The target is a bacterial recombinase.

Target sequence: MMPYEEFEKRSEEIRAENKVLLEGFEKWLLATGLKEKTIKKHVQNVDFYINDYLLYDDCTHAKDGVPLLNGFFNWFFPRKAMWSSKASTKETVASLKKFYKCLAEAGIVGAADYQFLLSEIKHEMPEWLENYSDECRW

Starting nanobody, numbered sequentially along the chain: QVQLQESGGGLVQPGGSLRLSCAASGSSISLATVGWYRQAPGKQREPVAISFSSGLTDYAEPVKGRFTISRDNAQNKVYLQMNSLKPEDTAVYYCWLRGSGPGGVSWGQGTQVTVSS

Folding the sequences together gives this model.
Amino acid sequence: MMPYEEFEKRSEEIRAENKVLLEGFEKWLLATGLKEKTIKKHVQNVDFYINDYLLYDDCTHAKDGVPLLNGFFNWFFPRKAMWSSKASTKETVASLKKFYKCLAEAGIVGAADYQFLLSEIKHEMPEWLENYSDECRW
Amino acid sequence: QVQLQESGGGLVQPGGSLRLSCAASGSSISLATVGWYRQAPGKQREPVAISFSSGLTDYAEPVKGRFTISRDNAQNKVYLQMNSLKPEDTAVYYCWLRGSGPGGVSWGQGTQVTVSS
């Protein structure tokens, strides 16, 4: 059994699952009355989290991504996203809160998952923002 | 590699207590975020308790006031004290650990808790 080929197959299966989740998230956002440009940004932010991050070295399903926020915002985002900043961190946090609320309403994650997402943001976000000290930015 | 081994599960009557234990090896828990998830038959896995490295804790609403997460950094162990157990607490309980770095989450194999008269 070749672990590499199995990893790629599982990752492609999860990418297909994520495509369905993102389509559902887009429709959920439309129902809230947000404008198309704002919706596209939220979907892009969540896409980066669930596909680029959660599948970077592992085969992690989006529904299992709640305990992994710190690794993303403290390490992955500052190092892998050329657009990372205090502002884009705050925007991506907002997108992830909406996404996991959407998943909770759909029954894909539980109410406790959403509660713990909010708890992680509350307790760890100050550290995430410290990655972008107030130096000159041009 | 971080390895986690749960113990302390079993059969208990409603109103009883159990203390779950999770022994960690391959990494220190002192700088880690640790926690417990559970999965009941036919349901999705859900978080139960979290302990941040800062010492702050949080609990799922159904277990607040009944469950207490704690850690022993010297022995590299995490505990879940479960009091006033109810049949709806019946589940496989998993400990988990997230280090301070970019790595993922390590999961234990789980320990069964059954609350039944």
């Amino acid at each position: 059994m070749m672990p590499y080929e199995e990893f790629e197959k599982r990752s492609e299966e999860i990418r297909a699952e994520n495509k369905v989740l993102l389509e559902g998230f887009e429709k959920w956002l439309l129902a809230t009355g947000l404008k198309e440009k704002t919706i596209k940004k939220h979907v892009q932010n969540v896409d980066f989290y669930i596909n680029d991050y959660l599948l970077y070295d592992d085969c992690t399903h989006a529904k299992d991504g709640v305990p992994l926020l710190n690794g993303f915002f403290n390490w992955f985002f500052p190092r892998k996203a050329m657009w990372s900043s205090k502002a884009s961190t705050k925007e991506t946090v907002a997108s992830l809160k909406k996404f996991y609320k959407c998943l909770a309403e759909a029954g894909i994650v539980g109410a406790a998952d959403y509660q713990f997402l909010l708890s992680e943001i509350k307790h760890e976000m100050p550290e995430w923002l410290e990655n972008y000290s107030d130096e000159c930015r041009w | 590699q971080v390895q986690l081994q749960e113990s302390g599960g079993g059969l208990v009557q409603p109103g009883g207590s159990l203390r779950l234990s999770c022994a960690a090896s391959g990494s220190s828990i002192s700088l880690a975020t640790v926690g417990w998830y559970r999965q009941a038959p036919g349901k999705q896995r859900e978080p139960v308790a979290i302990s941040f490295s800062s010492g702050l804790t949080d609990y799922a609403e159904p277990v607040k006031g009944r469950f207490t997460i704690s850690r022993d950094n010297a022995q590299n162990k995490v505990y879940l004290q479960m009091n006033s157990l109810k049949p709806e607490d019946t589940a496989v309980y998993y400990c988990w650990l997230r280090g301070s770095g970019p790595g993922g989450v390590s999961w234990g194999q789980g320990t069964q808790v059954t609350v039944s008269s």

All structures and binding effects described here are computed predictions, and none is an experimental measurement.

The substitution p.Asp58Trp, in the binder's CDR2, is favored by the calculation. Asp58 touches only the target's Ser119, with which it forms a hydrogen bond. Tryptophan gives up that bond but lies against Ala112, Gln115, Phe116 and Ser119 along a target helix. Elsewhere, binder Phe52 gains contact with Phe116, while binder Gln44 loses a hydrogen bond and Val105 its packing. The broad indole ring probably buries enough surface to outweigh these losses. This variant becomes the parent sequence.

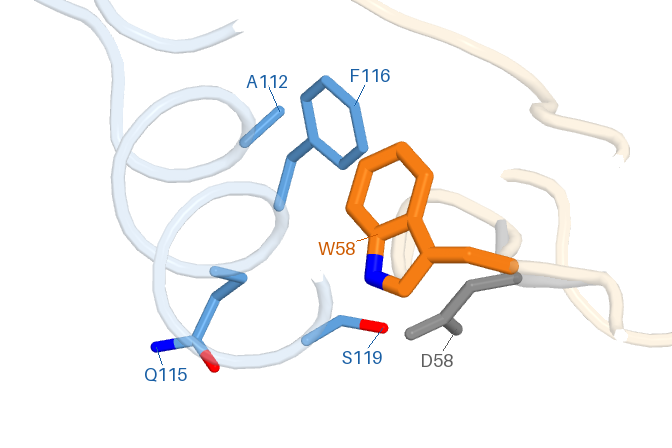
Binder p.Asp58Trp beside target Ala112, Gln115, Phe116 and Ser119, with the old side chain in gray, the new one in orange and target residues in blue. Only one of the repeated predictions is pictured each time, with dashes for its possible hydrogen bonds; the text counts only contacts that most of the models share.

In CDR3, p.Trp96Tyr is inferior to the parent sequence by the score. Trp96 rests against both Pro67 and Phe116 of the target, whereas tyrosine reaches only Pro67. Binder Val105 regains contact with target Pro67 and Leu68, but this does not compensate. The smaller ring appears unable to span the distance between loop and helix, and Trp96 stays.

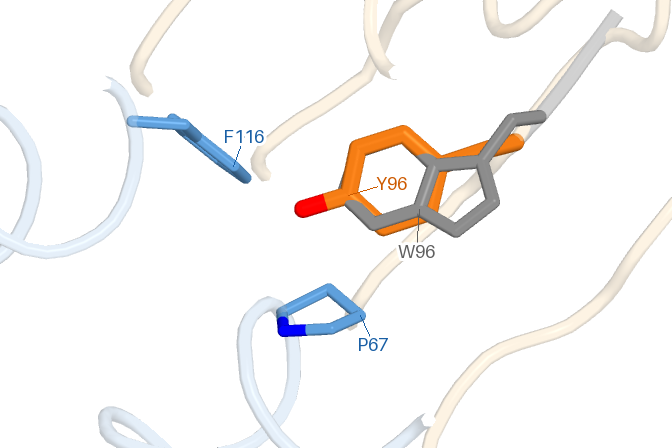
Binder p.Trp96Tyr with target Pro67 and Phe116.

The calculation favors p.Gly104Glu, also in CDR3. Gly104 only grazes the target's Leu68, and glutamate makes no lasting contact with the target, so the contacts do not explain the gain. Replacing glycine may restrict the loop's flexibility, though that is conjecture. Glu104 joins Trp58 in the parent sequence.

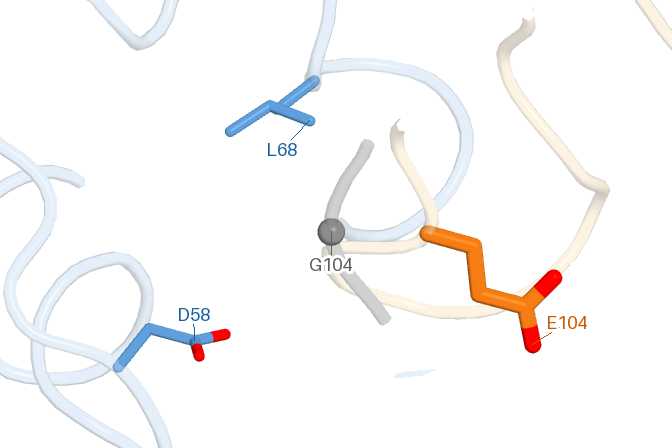
Binder p.Gly104Glu with target Asp58 and Leu68.

The CDR1 variant p.Thr33Asn is strongly disfavored by the calculation. Thr33 makes only marginal contact with the target's Glu124, yet with asparagine the complex can no longer be placed reliably. So light a contact hardly accounts for the loss. Threonine's β-branched side chain may instead support the binder's local structure, and it is retained.

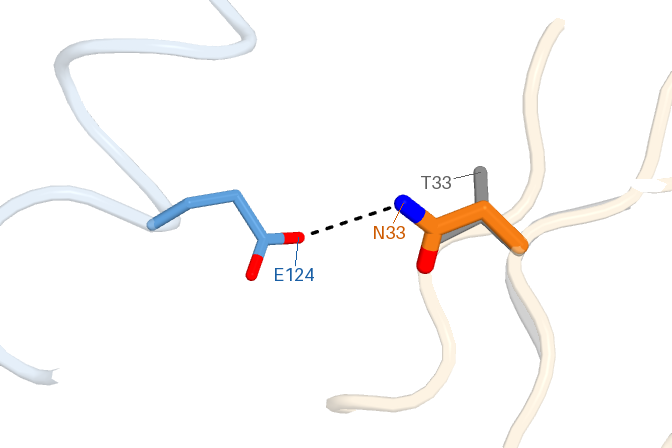
Binder p.Thr33Asn near target Glu124.

By the score, p.Ile50Leu in CDR2 is far inferior. Both isomers pack against the target's Phe116, and the variant even adds packing between binder Arg98 and target Glu120. The contacts therefore offer no clear cause. Isoleucine branches closer to the backbone than leucine and suits β-strands better, so its exact shape may matter here. The parent sequence keeps Ile50.

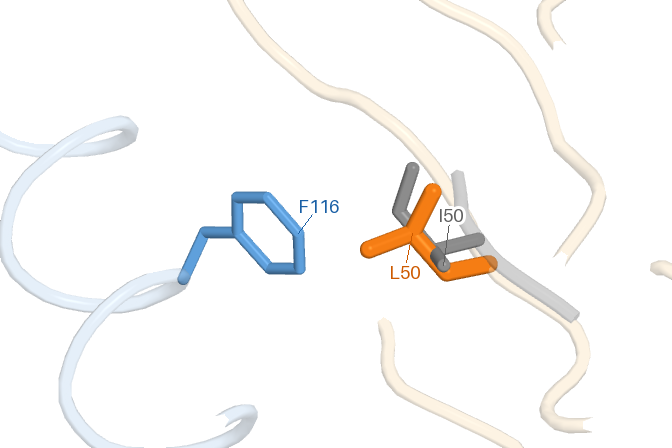
Binder p.Ile50Leu with target Phe116.

The nearby CDR2 substitution p.Phe52Tyr leaves the score essentially unchanged. Phe52 lies against the target's Phe116, Glu120, His123 and Glu124. Tyrosine keeps the packing on His123 and trades the rest for hydrogen bonds to Ser119 and Glu120. Binder Val105 also touches target Leu68, while binder Arg98 loses its bond to the Pro67 backbone. Gains and losses seem to cancel on this partly polar surface, and Phe52 remains.

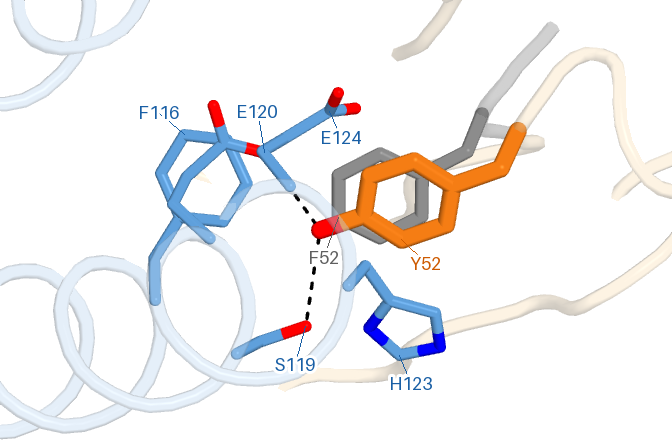
Binder p.Phe52Tyr with target Phe116, Ser119, Glu120, His123 and Glu124.

Restoring the original CDR2 residue with p.Trp58Asp is heavily disfavored by the calculation. Aspartate recovers its hydrogen bond to the target's Ser119 but abandons Ala112, Gln115 and Phe116, and binder Phe52 also loses Phe116. Added contacts from binder Gly103 to target Tyr53 and from binder Val105 to target Leu68 do not make up the difference. With Glu104 present, as without it, broad coverage of this helix appears to be worth more than the polar bond. Trp58 stays.

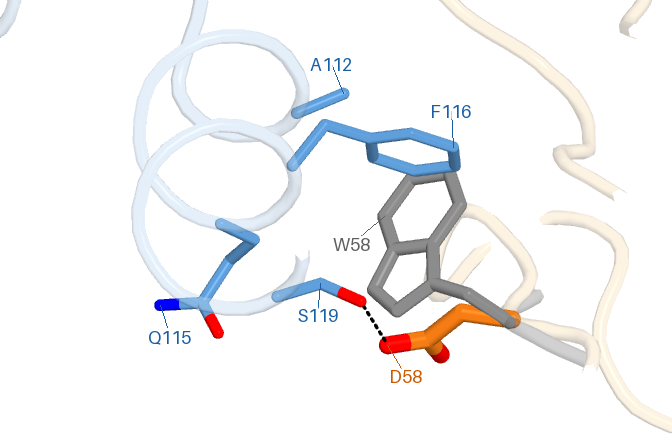
Binder p.Trp58Asp with target Ala112, Gln115, Phe116 and Ser119.

The CDR3 variant p.Ser100Pro is far inferior by the score. Ser100 merely brushes the target's Asn70 and Gly71, but the proline variant has no dependable binding orientation. Proline restricts backbone rotation and removes an amide hydrogen, so it may prevent the loop from taking the shape that fits the target. Serine is kept.

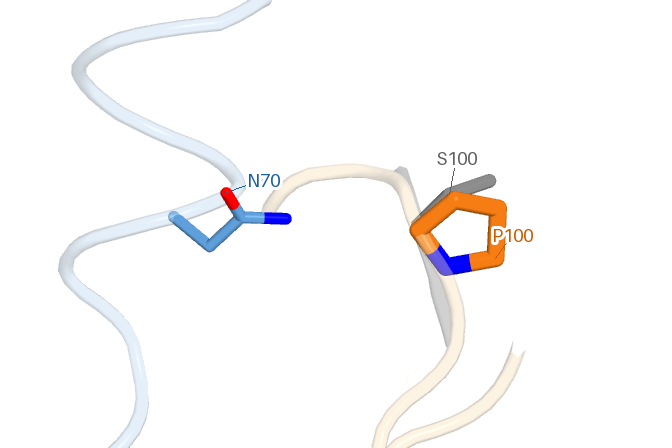
Binder p.Ser100Pro near target Asn70, with the variant superimposed on the pose of the parent sequence.

Further along CDR3, the calculation disfavors p.Pro102Tyr. Pro102 sits against two aromatic target residues, Tyr53 and Trp75, while tyrosine retains only Trp75. A compact, rigid ring probably fits this site better than a long one and may also steady the loop. The parent sequence is unchanged.

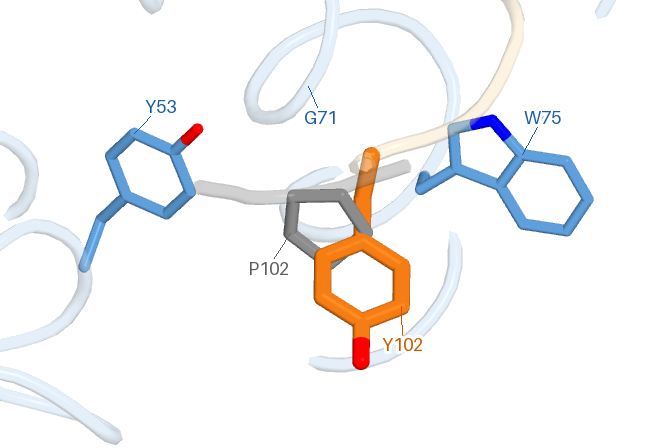
Binder p.Pro102Tyr with target Tyr53, Gly71 and Trp75.

The CDR3 substitution p.Arg98Lys preserves charge and is strongly disfavored by the calculation. Arg98 forms salt bridges with the target's Glu120 and Glu124 and donates a hydrogen bond to the backbone of Pro67. With lysine, no reliable complex is predicted. Arginine's flat guanidinium group can donate bonds in several directions across a wide span, which the shorter lysine presumably cannot reproduce. Arg98 is retained.

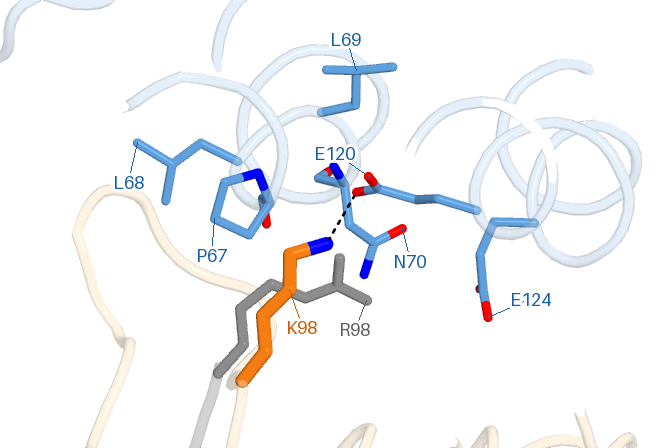
Binder p.Arg98Lys with target Pro67, Asn70, Glu120 and Glu124.

Placing an aromatic ring in CDR2 with p.Ile50Tyr gives a variant that is greatly inferior by the score. Ile50 packs against the target's Phe116, whereas the tyrosine variant cannot be positioned with confidence. Crowding is plausible, but leucine is also disfavored without being larger. Together the variants suggest a need for isoleucine's particular shape, so it stays.

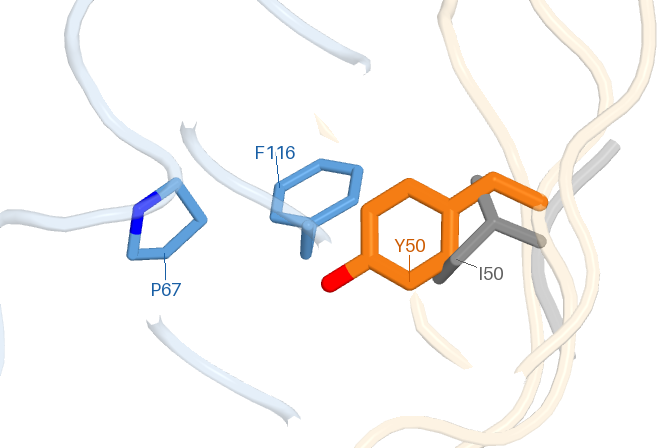
Binder p.Ile50Tyr with target Pro67 and Phe116.

In CDR1, p.Thr33Lys is sharply disfavored by the calculation. Thr33 lies at the edge of contact with the target's Glu124, and lysine could in principle pair with that carboxylate. Instead, the predicted arrangement becomes uncertain, as it does with asparagine. Both results fit a position that needs a small, β-branched residue, although the contacts do not establish this. Thr33 remains.

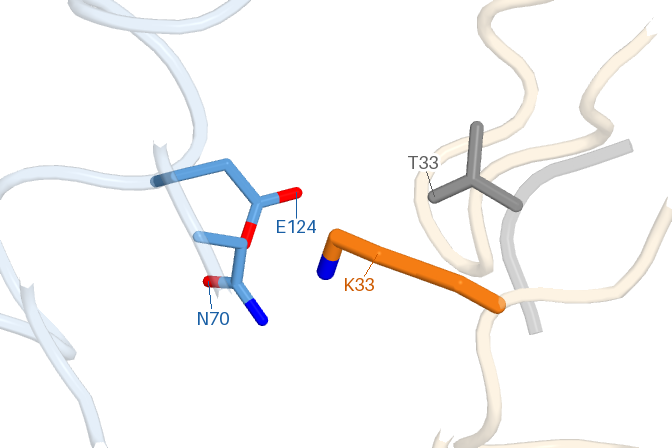
Binder p.Thr33Lys with target Asn70 and Glu124.

The score rates p.Pro102Glu in CDR3 as far inferior. Proline's packing against the target's Tyr53 and Trp75 disappears, and glutamate finds no steady partner. The binder also shifts on the target, with its Trp58 losing contact with Ala112. A flexible, charged side chain is probably a poorer match for this aromatic patch than tyrosine, which at least keeps Trp75. Pro102 is kept.

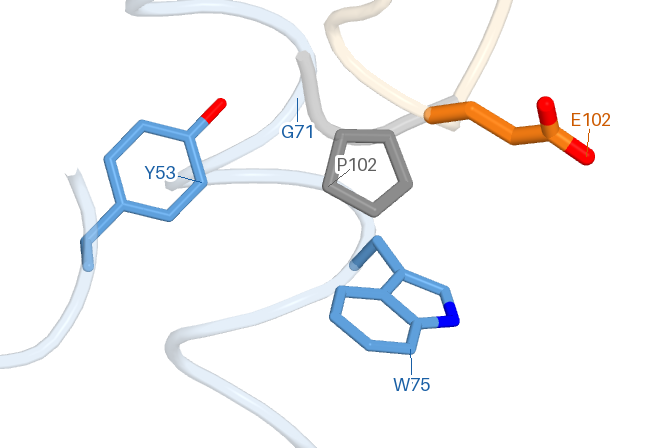
Binder p.Pro102Glu with target Tyr53, Gly71 and Trp75.

The calculation is about neutral toward p.Ser54Asp in CDR2. Ser54 has no persistent target contact, and aspartate only skims the target's His123. Binder Phe52 loses its packing against Phe116 and Glu120, with no evident net cost. Position 54 seems peripheral to the interface, and the parent sequence keeps serine.

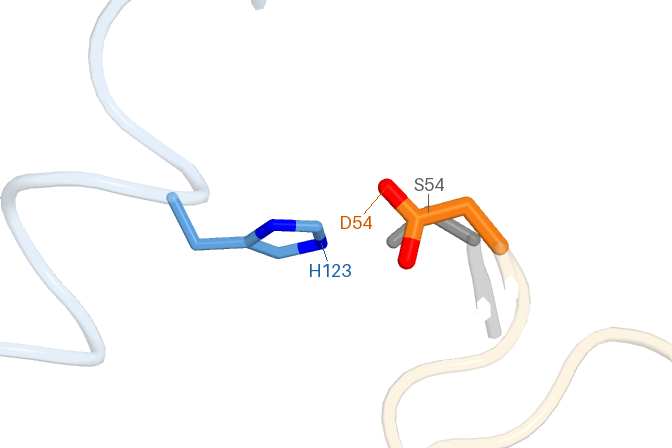
Binder p.Ser54Asp near target His123.

The CDR3 variant p.Trp96Leu is inferior by the score. Where tryptophan contacts the target's Pro67 and Phe116, leucine scarcely reaches Pro67. Binder Trp58 also loses target Ala112, while binder Val105 picks up Leu68. Tyrosine and leucine both give up Phe116, which suggests that this position needs the reach of the indole as well as its nonpolar character. Trp96 stays.

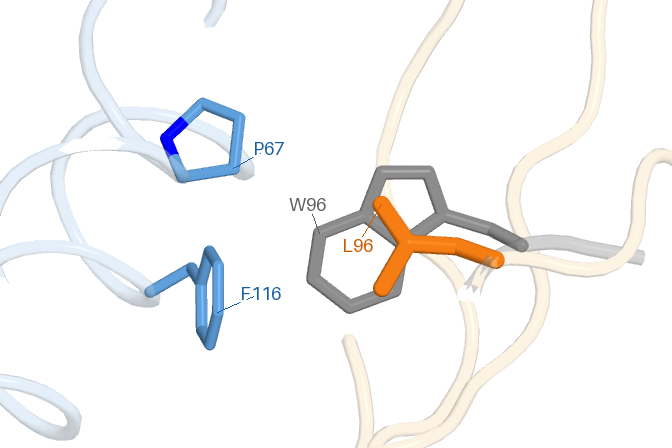
Binder p.Trp96Leu with target Pro67 and Phe116.

The CDR3 substitution p.Gly103Lys is strongly favored by the calculation. Gly103 hardly touches the target's Tyr53. Lysine packs against target Tyr53, Leu54 and Leu68, and its side chain donates hydrogen bonds to the backbones of target Tyr53, Leu54, Tyr56 and Asp58. Its own backbone also bonds to Tyr53. These target residues lie mostly where a helix ends and a loop begins, a setting in which exposed carbonyl oxygens welcome a positive charge. The ammonium group probably caps the helix while the hydrocarbon stem covers nonpolar surface. Lys103 is carried forward.

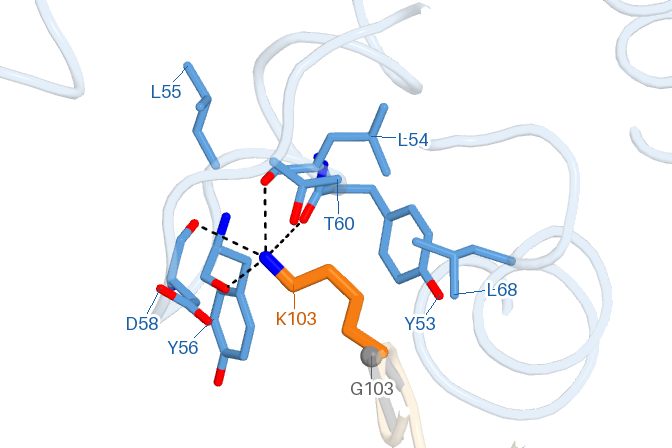
Binder p.Gly103Lys with target Tyr53, Leu54, Tyr56, Asp58 and Leu68.

The best design combines p.Asp58Trp, p.Gly103Lys and p.Gly104Glu. It is far superior to the starting nanobody by the score, and its interface is predicted with confidence.

Final sequence: QVQLQESGGGLVQPGGSLRLSCAASGSSISLATVGWYRQAPGKQREPVAISFSSGLTWYAEPVKGRFTISRDNAQNKVYLQMNSLKPEDTAVYYCWLRGSGPKEVSWGQGTQVTVSS

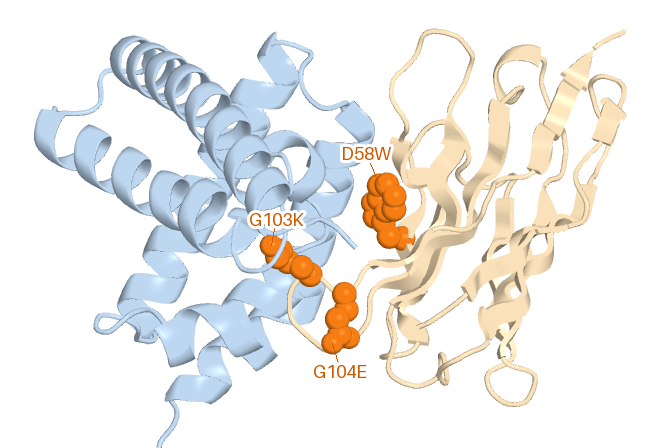
The whole final complex, with the target in pale blue, the binder in pale orange and the side chains that differ from the start as orange spheres.

On this target, the predictions favor a binder that covers the helical face around Phe116 with well-fitted, largely nonpolar side chains. That means a broad tryptophan at binder position 58, isoleucine at 50, and a tryptophan at 96 that reaches both Phe116 and the Pro67 loop. Position 52 accepts either phenylalanine or tyrosine. Binder Gln44, Pro47 and Leu56 also contact the target in the final model, but they are not varied, so their importance is unknown.

The favored positive charges have specific partners. Arginine at binder position 98 links the target's Glu120 and Glu124 to the Pro67 backbone, and lysine at 103 engages the backbone at the helix end around target Tyr53 and Leu54. Beside it, the predictions prefer a compact proline at 102 against target Trp75. They also prefer glutamate to glycine at 104, for reasons the contacts do not reveal.

The calculations argue against smaller side chains at binder positions 58 and 96, tyrosine or glutamate at 102, proline at 100, and asparagine or lysine in place of the lightly contacting Thr33. Chemical similarity is no safeguard, since leucine for Ile50 and lysine for Arg98 both carry large predicted penalties.